Q: The target is a Cyanovirin-N domain-containing protein from Marasmiineae: MKSTTTLLASILAFAVGAAVGDNCNVPLIYCGHSLIAKGKYQPQIDQCLFDNNHPTLDNGQSVLFGCIGGTNGVIQFLQDCGTGRCMDNGNGKNDTCF

The starting antibody Fv, numbered sequentially along each chain, is: VH: QVQLQHSGGGLEQPGGSLRISCAASGFTFRHYATSWVRQAPGKGLQWVSTISGRGGRTHYADSVRGRFTVSRDTSKNMVYLQMNSLRVEDTALYYCVKGGSALKFWGQGTLVTVSS VL: DIQMTQSPATLSVSPGETVTLSCRASQSDLYFKAWYRHKAGQAPMILVSGLLRRESGAPARFSGSGYGTEFTLTITSLQSEDFAVYYCLQSSGDLKTFGQGTKVEVK

Backbone model:
């Protein structure tokens, strides 16, 4: 079908991401520590921090990431809350800085 | 602080090739994701291409895919845009931009002119 | 493909006025947003980003707001340097889309 054909190149780029165990939910926002608890997100977190030249004092646990979705649960860097200042607000809700 | 130095702009004919480059300094880490953004005369900003920091994965706007190649030399903190099969509509000021998602750190740009 | 539509295309205002610029995305499930001020002859300057938080170095008169497909930039008390073109951006991983621009010019 057309969606399969259209996504083949894009899916291959995202499908290589071995960092996605349990998929995050679009369009939720997650603390790094919430993603780590959810699945094997540390490699994606590291890539996001690296791409943004962002120090990794706590392995990105206090950084907010947006769930972009797809079959691999791709994430993107949004905001650093500061160490210990990222709150997991529970299932179905966006995490926030405090 | 962050410094982005452009080089390699100039004049080419349609169908020709040109390579432009960007040198970065003042970063704490040398593997920032880098984007190229251009602005044609009288037009708005247009994203062209991105190379990720680690892994070096590349992405391209539809208008340049297959003609342009982004690459880097991390030992020299350099990013390159190889532009092949140039068209008149590729005429623009080309910015090298670092900052991942935010496109935060912009160079001053280098002019590429494509005309007969 | 994400489409980004800015409004208005051109805005004629006097110094000291407060204005709101709008951007609408064709897709609602992306959170990363940004606004840029682009003065002729200079590189674009980022004003707000991510969850529309003001960037360090951006004047306090700039603020971002919005949810879903629509987001705004508000500029209180326009200064002479604010007569420029403004661009919104939405980012999806490594893919980025700018709006077409809003020109803010002196009345």
């Amino acid at each position: 079908m057309k969606s399969t054909t259209t996504l083949l190149a894009s899916i291959l780029a995202f499908a290589v991401g071995a960092a996605v165990g349990d998929n995050c939910n679009v369009p939720l926002i997650y603390c790094g520590h919430s993603l780590i608890a959810k699945g094997k997100y540390q490699p994606q977190i590291d890539q996001c921090l690296f791409d943004n030249n962002h120090p990794t004092l706590d392995n990105g646990q206090s950084v907010l990431f947006g769930c972009i979705g797809g079959t691999n649960g791709v994430i993107q860097f949004l905001q650093d809350c500061g160490t210990g200042r990222c709150m997991d607000n529970g299932n179905g809700k966006n995490d926030t800085c405090f | 602080q962050v410094q982005l130095q452009h080089s390699g702009g100039g004049l080419e004919q349609p169908g020709g090739s040109l390579r432009i480059s960007c040198a970065a300094s003042g970063f704490t880490f040398r593997h920032y994701a880098t984007s190229w953004v251009r602005q044609a005369p009288g037009k708005g900003l247009q994203w062209v291409s991105t190379i990720s920091g680690r892994g070096g994965r590349t992405h391209y706007a539809d208008s340049v895919r297959g003609r342009f190649t982004v690459s880097r030399d991390t030992s020299k903190n350099m990013v390159y845009l190889q532009m092949n099969s140039l068209r008149v509509e590729d005429t623009a000021l080309y910015y090298c931009v670092k900052g991942g998602s935010a496109l935060k750190f912009w160079g001053q740009g280098t002019l590429v002119t494509v005309s007969s | 493909d994400i489409q980004m539509t800015q409004s208005p295309a051109t805005l004629s205002v006097s110094p000291g006025e407060t204005v709101t610029l709008s951007c609408r995305a064709s897709q609602s499930d992306l959170y990363f947003k940004a606004w840029y001020r682009h003065k002729a002859g200079q590189a674009p300057m980022i004003l707000v980003s991510g969850l529309l938080r003001r960037e360090s170095g951006a004047p306090a008169r700039f603020s971002g707001s919005g949810y879903g497909t629509e987001f705004t930039l508000t500029i209180t008390s326009l200064q002479s340097e604010d007569f420029a073109v403004y661009y919104c951006l939405q980012s999806s991983g490594d893919l980025k889309t700018f709006g077409q621009g809003t020109k803010v010019e002196v009345k």

A: All structures and binding changes here are computed predictions, not measurements.

Q: What happens with heavy Tyr32 to His, Ala33 to Gly and Ser52 to Asn, plus light Leu51 to Trp?

A: The variant ranks lower and is dropped. In the parent sequence, heavy Tyr32 hydrogen-bonds to target Asn53, heavy Ala33 and Ser52 lie by target Asp51, and light Leu51 rests against target Leu78. The variant cannot be placed reliably, and no single substitution can be blamed.

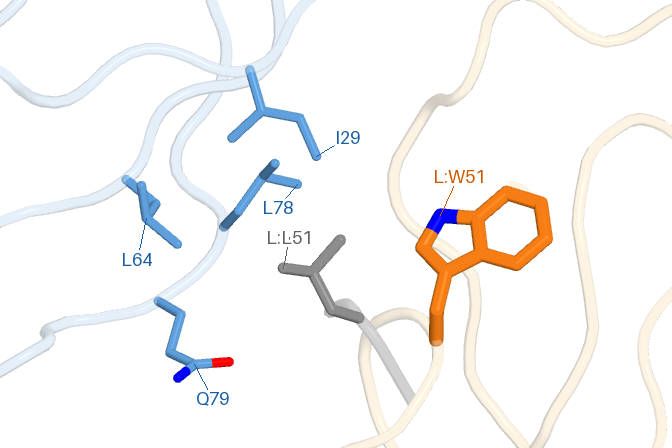
Light Leu51 to Trp, overlaid on the parent pose near target Leu78 and Gln79, with the old side chain gray, the new orange and the target blue. Throughout, dashed lines are the polar contacts of just the one model drawn; the text follows the consensus of the predictions, so the two can differ.

Q: And light Arg53 to Ile?

A: Predicted affinity decreases, so the parent sequence stays. The arginine lies against target Gln79, but the variant's binding geometry is too uncertain to show what isoleucine does there.

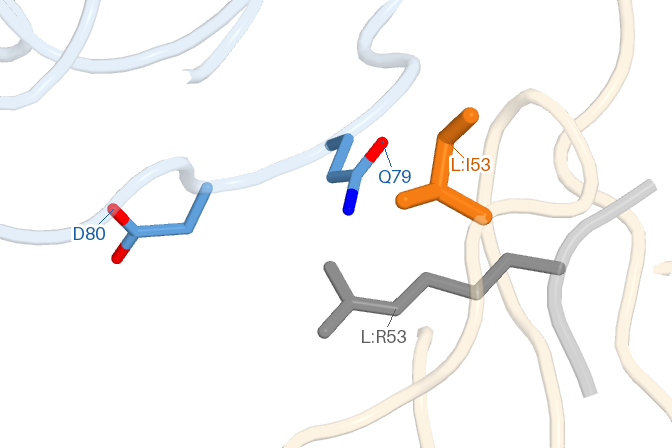
Light Arg53 to Ile, near target Gln79 and Asp80.

Q: What about light Ser91 to Gly?

A: It ranks lower and is set aside. Serine only grazes target Gln76, and the variant has no dependable placement. Glycine might loosen CDR-L3, though the contacts cannot establish that.

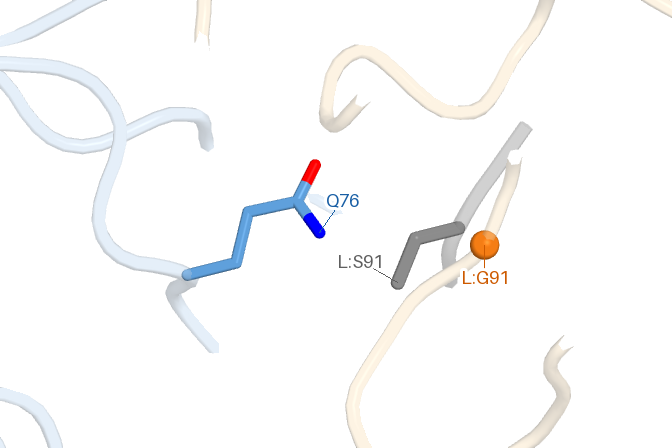
Light Ser91 to Gly, near target Gln76.

Q: How does light Tyr31 to Phe fare?

A: It is predicted to bind more tightly and becomes the parent sequence. Removing the hydroxyl costs a hydrogen bond to the backbone of target Pro27. However, the ring keeps target Pro27, Ile29 and Leu78 and adds Gly66 and Ile68, while heavy Phe29 meets target Phe50. This largely nonpolar patch seems to suit a plain aromatic ring.

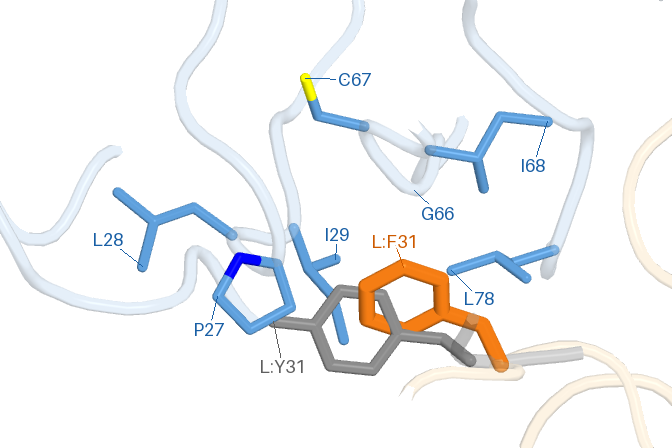
Light Tyr31 to Phe, among target Pro27, Ile29, Gly66, Ile68 and Leu78.

Q: What comes of heavy Ala102 to Asn?

A: Predicted affinity increases greatly, and the substitution is kept. Alanine hardly reaches target Asn52, whereas asparagine nestles against it and hydrogen-bonds through its own backbone to target Asn52 and Asn53. The antibody shifts: heavy Lys98 now bonds to target Asn53, and light Phe32 trades target Leu78 for Phe77. Heavy Phe29 leaves target Phe50, and light Phe31 leaves target Ile68. The new polar network plausibly outweighs the lost packing.

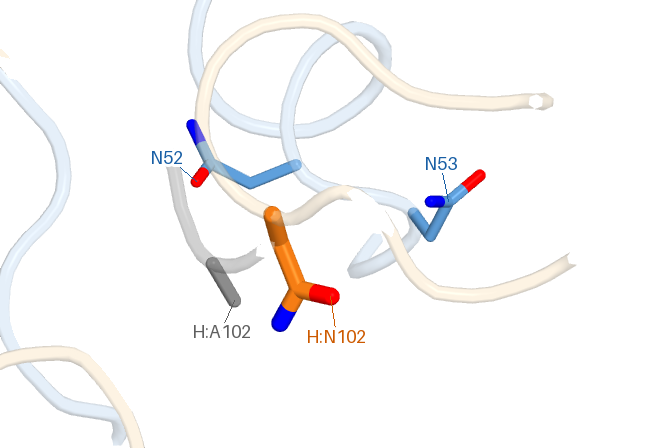
Heavy Ala102 to Asn, beside target Asn52 and Asn53.

Q: What about heavy Thr28 to Asp and His31 to Lys, with light Arg53 to Ile and Asp94 to Asn?

A: This ranks higher, and all four enter the parent sequence. Heavy Lys31 takes over the contact with target Phe50, and light Ile53 that with target Gln79. The other two positions have no lasting contact before or after. Heavy Ser101 gains a hydrogen bond to target Asn52, and light Phe31 regains target Ile68, while light Phe32 leaves target Phe77. No substitution earns individual credit, and light Ile53, unfavorable alone earlier, may simply be tolerated here.

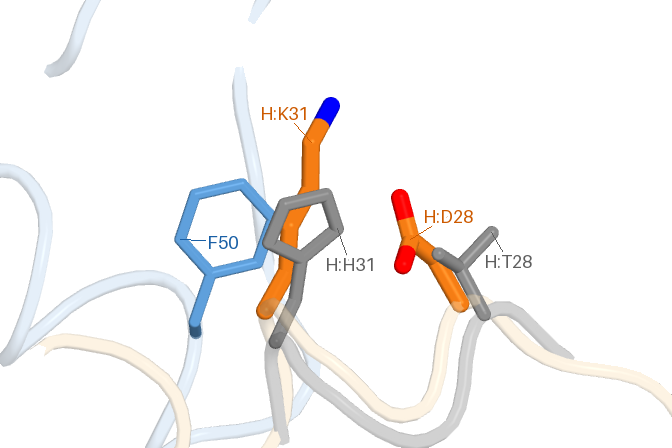
Heavy His31 to Lys and Thr28 to Asp, with target Phe50.

Q: And heavy Ala33 to Val and Asn102 to Lys, with light Phe31 to Val and Phe32 to Asn?

A: By the model, this variant is far less likely to bind, and it is discarded. It alters residues contacting target Asp51 to Asn53, Gln76 and the nonpolar patch. No reliable complex emerges, perhaps because polar bonding and aromatic packing are disturbed together.

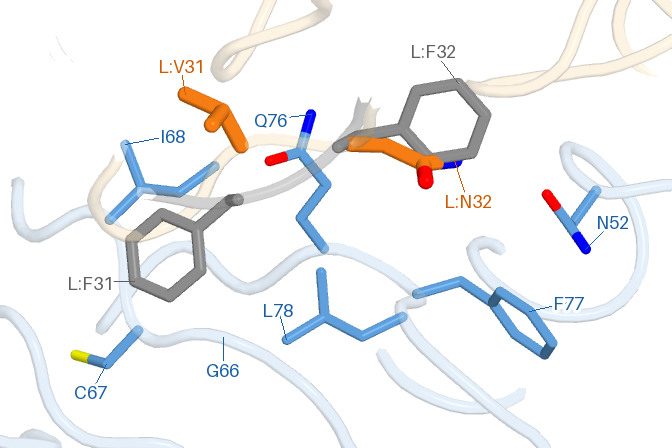
Light Phe31 to Val and Phe32 to Asn, overlaid on the parent pose near target Ile68, Gln76 and Leu78.

Q: What does light Asp29 to Leu do?

A: Predicted affinity decreases sharply, so aspartate stays. It has no persistent target contact, and the variant's placement is uncertain, so the contacts leave this result unexplained.

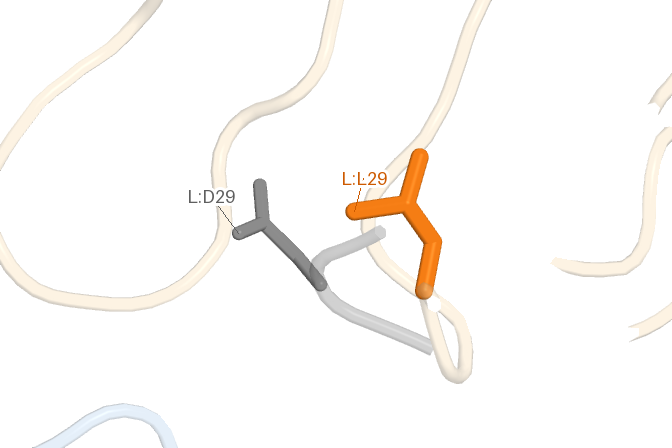
Light Asp29 to Leu, with no target residue close enough to draw.

Q: How about heavy Gly100 to Pro, with light Phe32 to Trp, Ile53 to Ala and Gly93 to Glu?

A: The variant ranks far lower and is dropped. In the parent sequence, heavy Gly100 bonds backbone to backbone with target Asp51, light Phe32 and Gly93 lie by target Gln76, and light Ile53 meets target Gln79. Proline restricts the backbone and lacks an amide hydrogen, but with combined substitutions and no trustworthy structure, it is only a suspect.

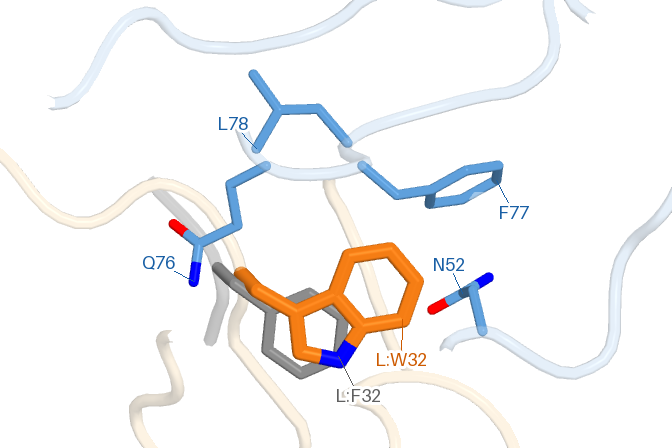
Light Phe32 to Trp, overlaid on the parent pose near target Gln76, Phe77 and Leu78.

Q: What follows from heavy Tyr32 to Asn, Gly100 to Lys and Phe105 to Ser, plus light Gly93 to Phe?

A: It is predicted to bind much more weakly and is not kept. Heavy Tyr32 and Phe105 lose the rings that rest on target Phe50 and Asn53, respectively, while both glycines gain bulk. Lost packing or crowding could be responsible, but the new contacts are unresolved.

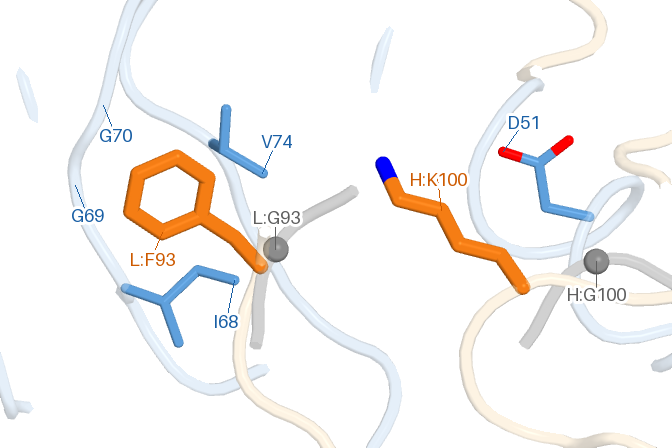
Light Gly93 to Phe and heavy Gly100 to Lys, with target Asp51, Ile68 and Val74.

Q: And heavy Ser52 to Leu?

A: It ranks lower, so serine remains. Serine brushes target Gln47, and the larger leucine only brushes Gln47 and Asp51. Heavy Ser101 loses its hydrogen bond to target Asn52, suggesting a cost with little packing in return.

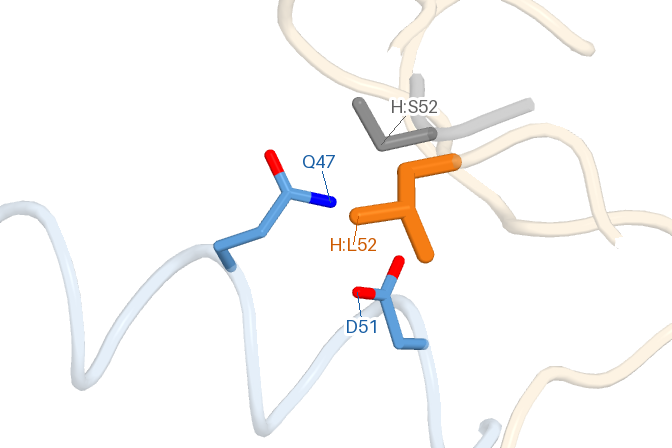
Heavy Ser52 to Leu, near target Gln47 and Asp51.

Q: What about heavy Tyr32 to Asn and Phe105 to Asp, with light Phe31 to Met and Ser49 to Asn?

A: Predicted affinity decreases greatly, and the parent sequence stands. Rings contacting target Phe50, Asn53 and the nonpolar patch all go, along with a framework serine skimming target Leu78. Losing aromatic packing is a plausible cause, although no dependable arrangement is found.

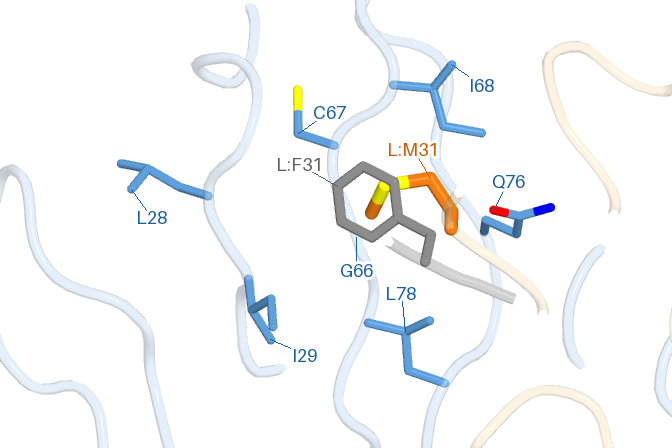
Light Phe31 to Met, overlaid on the parent pose near target Gly66, Ile68 and Leu78.

Q: How does heavy Arg30 to Asp fare?

A: It ranks about the same and is not carried forward. Neither residue steadily touches the target, which may be why the charge reversal is tolerated, even though heavy Asn102 loses its backbone bond with target Asp51.

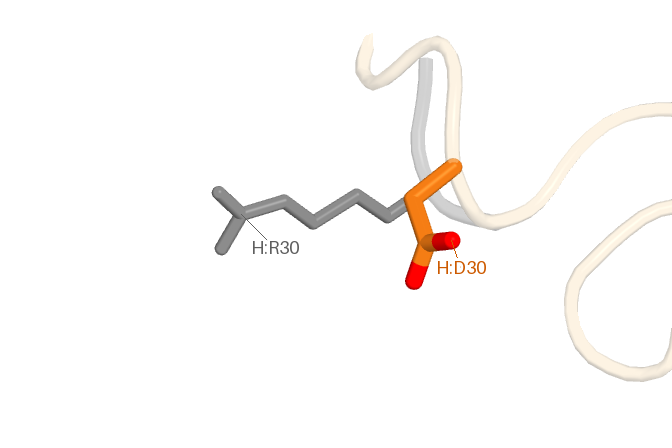
Heavy Arg30 to Asp, with no target residue within drawing range.

Q: And light Phe32 to Ser?

A: Binding is far less likely, by the model, so phenylalanine stays. Its hydrogen bond to target Gln76 uses backbone atoms that serine also has, yet the variant cannot be positioned with confidence. The ring may help hold the loop in shape.

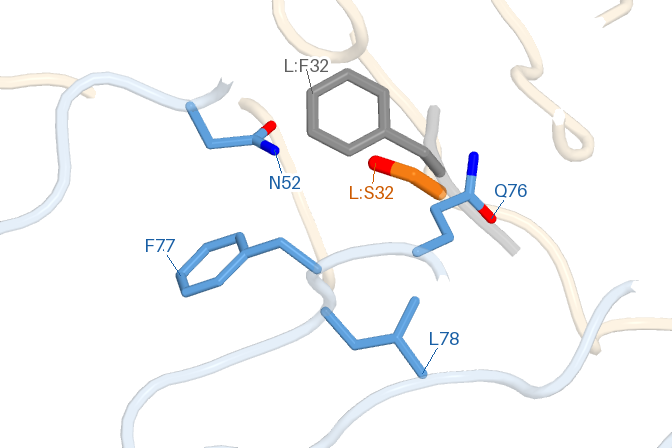
Light Phe32 to Ser, near target Asn52, Gln76 and Phe77.

Q: What happens with heavy Asp28 to Thr and Arg54 to Tyr, plus light Phe31 to Ile and Ile53 to Thr?

A: The variant ranks lower and is set aside. Heavy position 28 stays out of contact, while heavy Tyr54 exchanges arginine's salt bridge with target Asp46 for packing and a backbone bond at target Gln47. Light Ile31 only skims target Gln76 and Leu78, and light Thr53 loses target Gln79. These losses may outweigh the gains, but their effects cannot be separated.

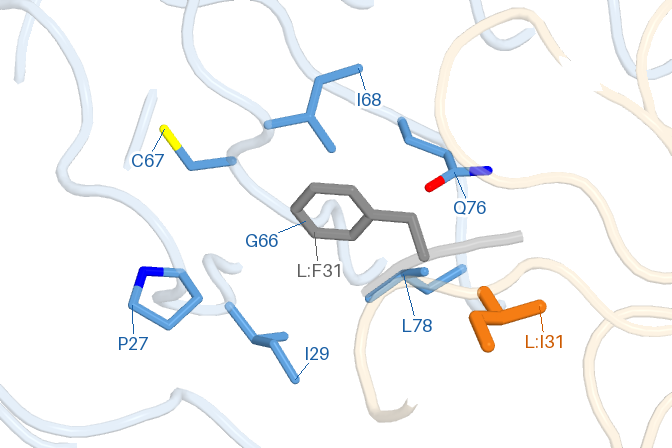
Light Phe31 to Ile, among target Pro27, Ile68, Gln76 and Leu78.

Q: What about light Gly93 to Glu alone?

A: It is predicted to bind much more weakly, so glycine is retained. Glycine lightly touches target Ile68 and Gln76, whereas glutamate hydrogen-bonds to target Gln47. Light Phe32 gains target Phe77, but heavy Ser101 loses its bond to target Asn52, and heavy Asn102 swaps a backbone bond with target Asp51 for one with Asn52. The new bond seems to come at the expense of the CDR-H3 fit.

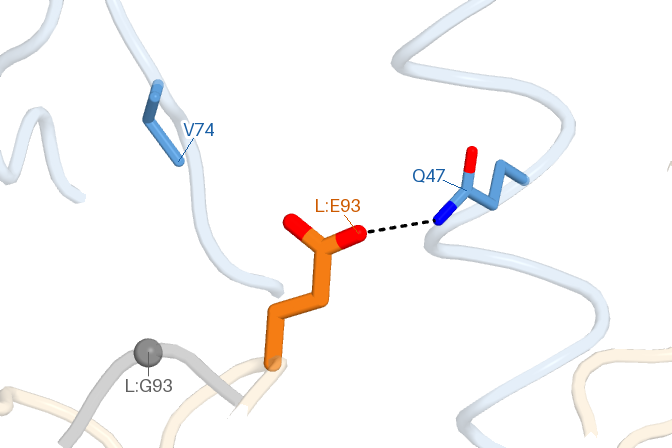
Light Gly93 to Glu, with the parent overlaid on the new pose near target Gln47 and Val74.

Q: And light Gly50 to Ile?

A: It ranks far lower and is discarded. Glycine just reaches target Leu78, and the variant has no reliable placement. A branched side chain might crowd the neighboring backbone bond between light Leu51 and target Leu78.

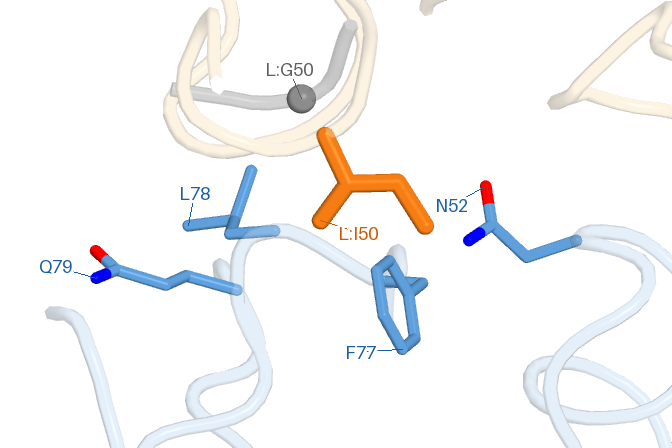
Light Gly50 to Ile, overlaid on the parent pose near target Phe77, Leu78 and Gln79.

Q: Which design is best overall?

A: The one carrying heavy Asp28, Lys31 and Asn102 with light Phe31, Ile53 and Asn94. It ranks far higher than the start, and its predicted interface is moderately confident.

Its sequence is: VH: QVQLQHSGGGLEQPGGSLRISCAASGFDFRKYATSWVRQAPGKGLQWVSTISGRGGRTHYADSVRGRFTVSRDTSKNMVYLQMNSLRVEDTALYYCVKGGSNLKFWGQGTLVTVSS VL: DIQMTQSPATLSVSPGETVTLSCRASQSDLFFKAWYRHKAGQAPMILVSGLLIRESGAPARFSGSGYGTEFTLTITSLQSEDFAVYYCLQSSGNLKTFGQGTKVEVK

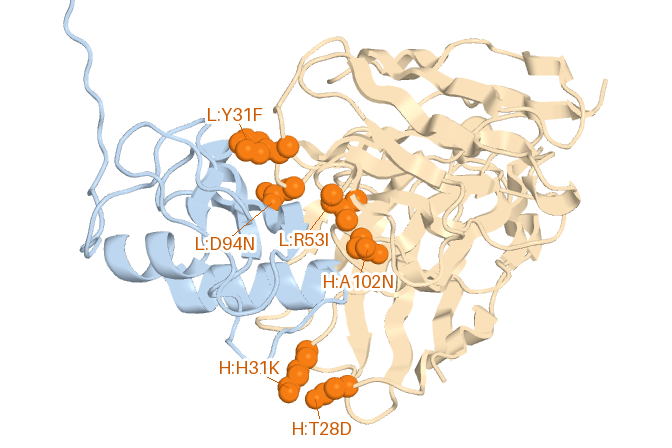
The final complex, with the target pale blue, the antibody pale orange and side chains that differ from the start as orange spheres.

Q: What does this target want from a binder?

A: The predictions favor a CDR-H3 that hydrogen-bonds along target Asp51 to Asn53 through heavy Lys98, Gly100, Ser101 and Asn102, together with a nonpolar ring at light Phe31 against target Pro27, Gly66, Ile68 and Leu78. Heavy Asn102 and light Phe31 have the clearest support, each improving the ranking alone.

Around them, with less direct evidence, heavy Lys31 and Tyr32 cover target Phe50, heavy Phe105 meets target Asn53, and positively charged heavy Arg54 pairs with target Asp46. Aliphatic light Leu51 and Ile53 line target Leu78 and Gln79.

The predictions also favor keeping light Asp29, Phe32 and Ser91, and avoiding bulk at light Gly50, light Gly93 and heavy Ser52. A position with little target contact is not necessarily free to change.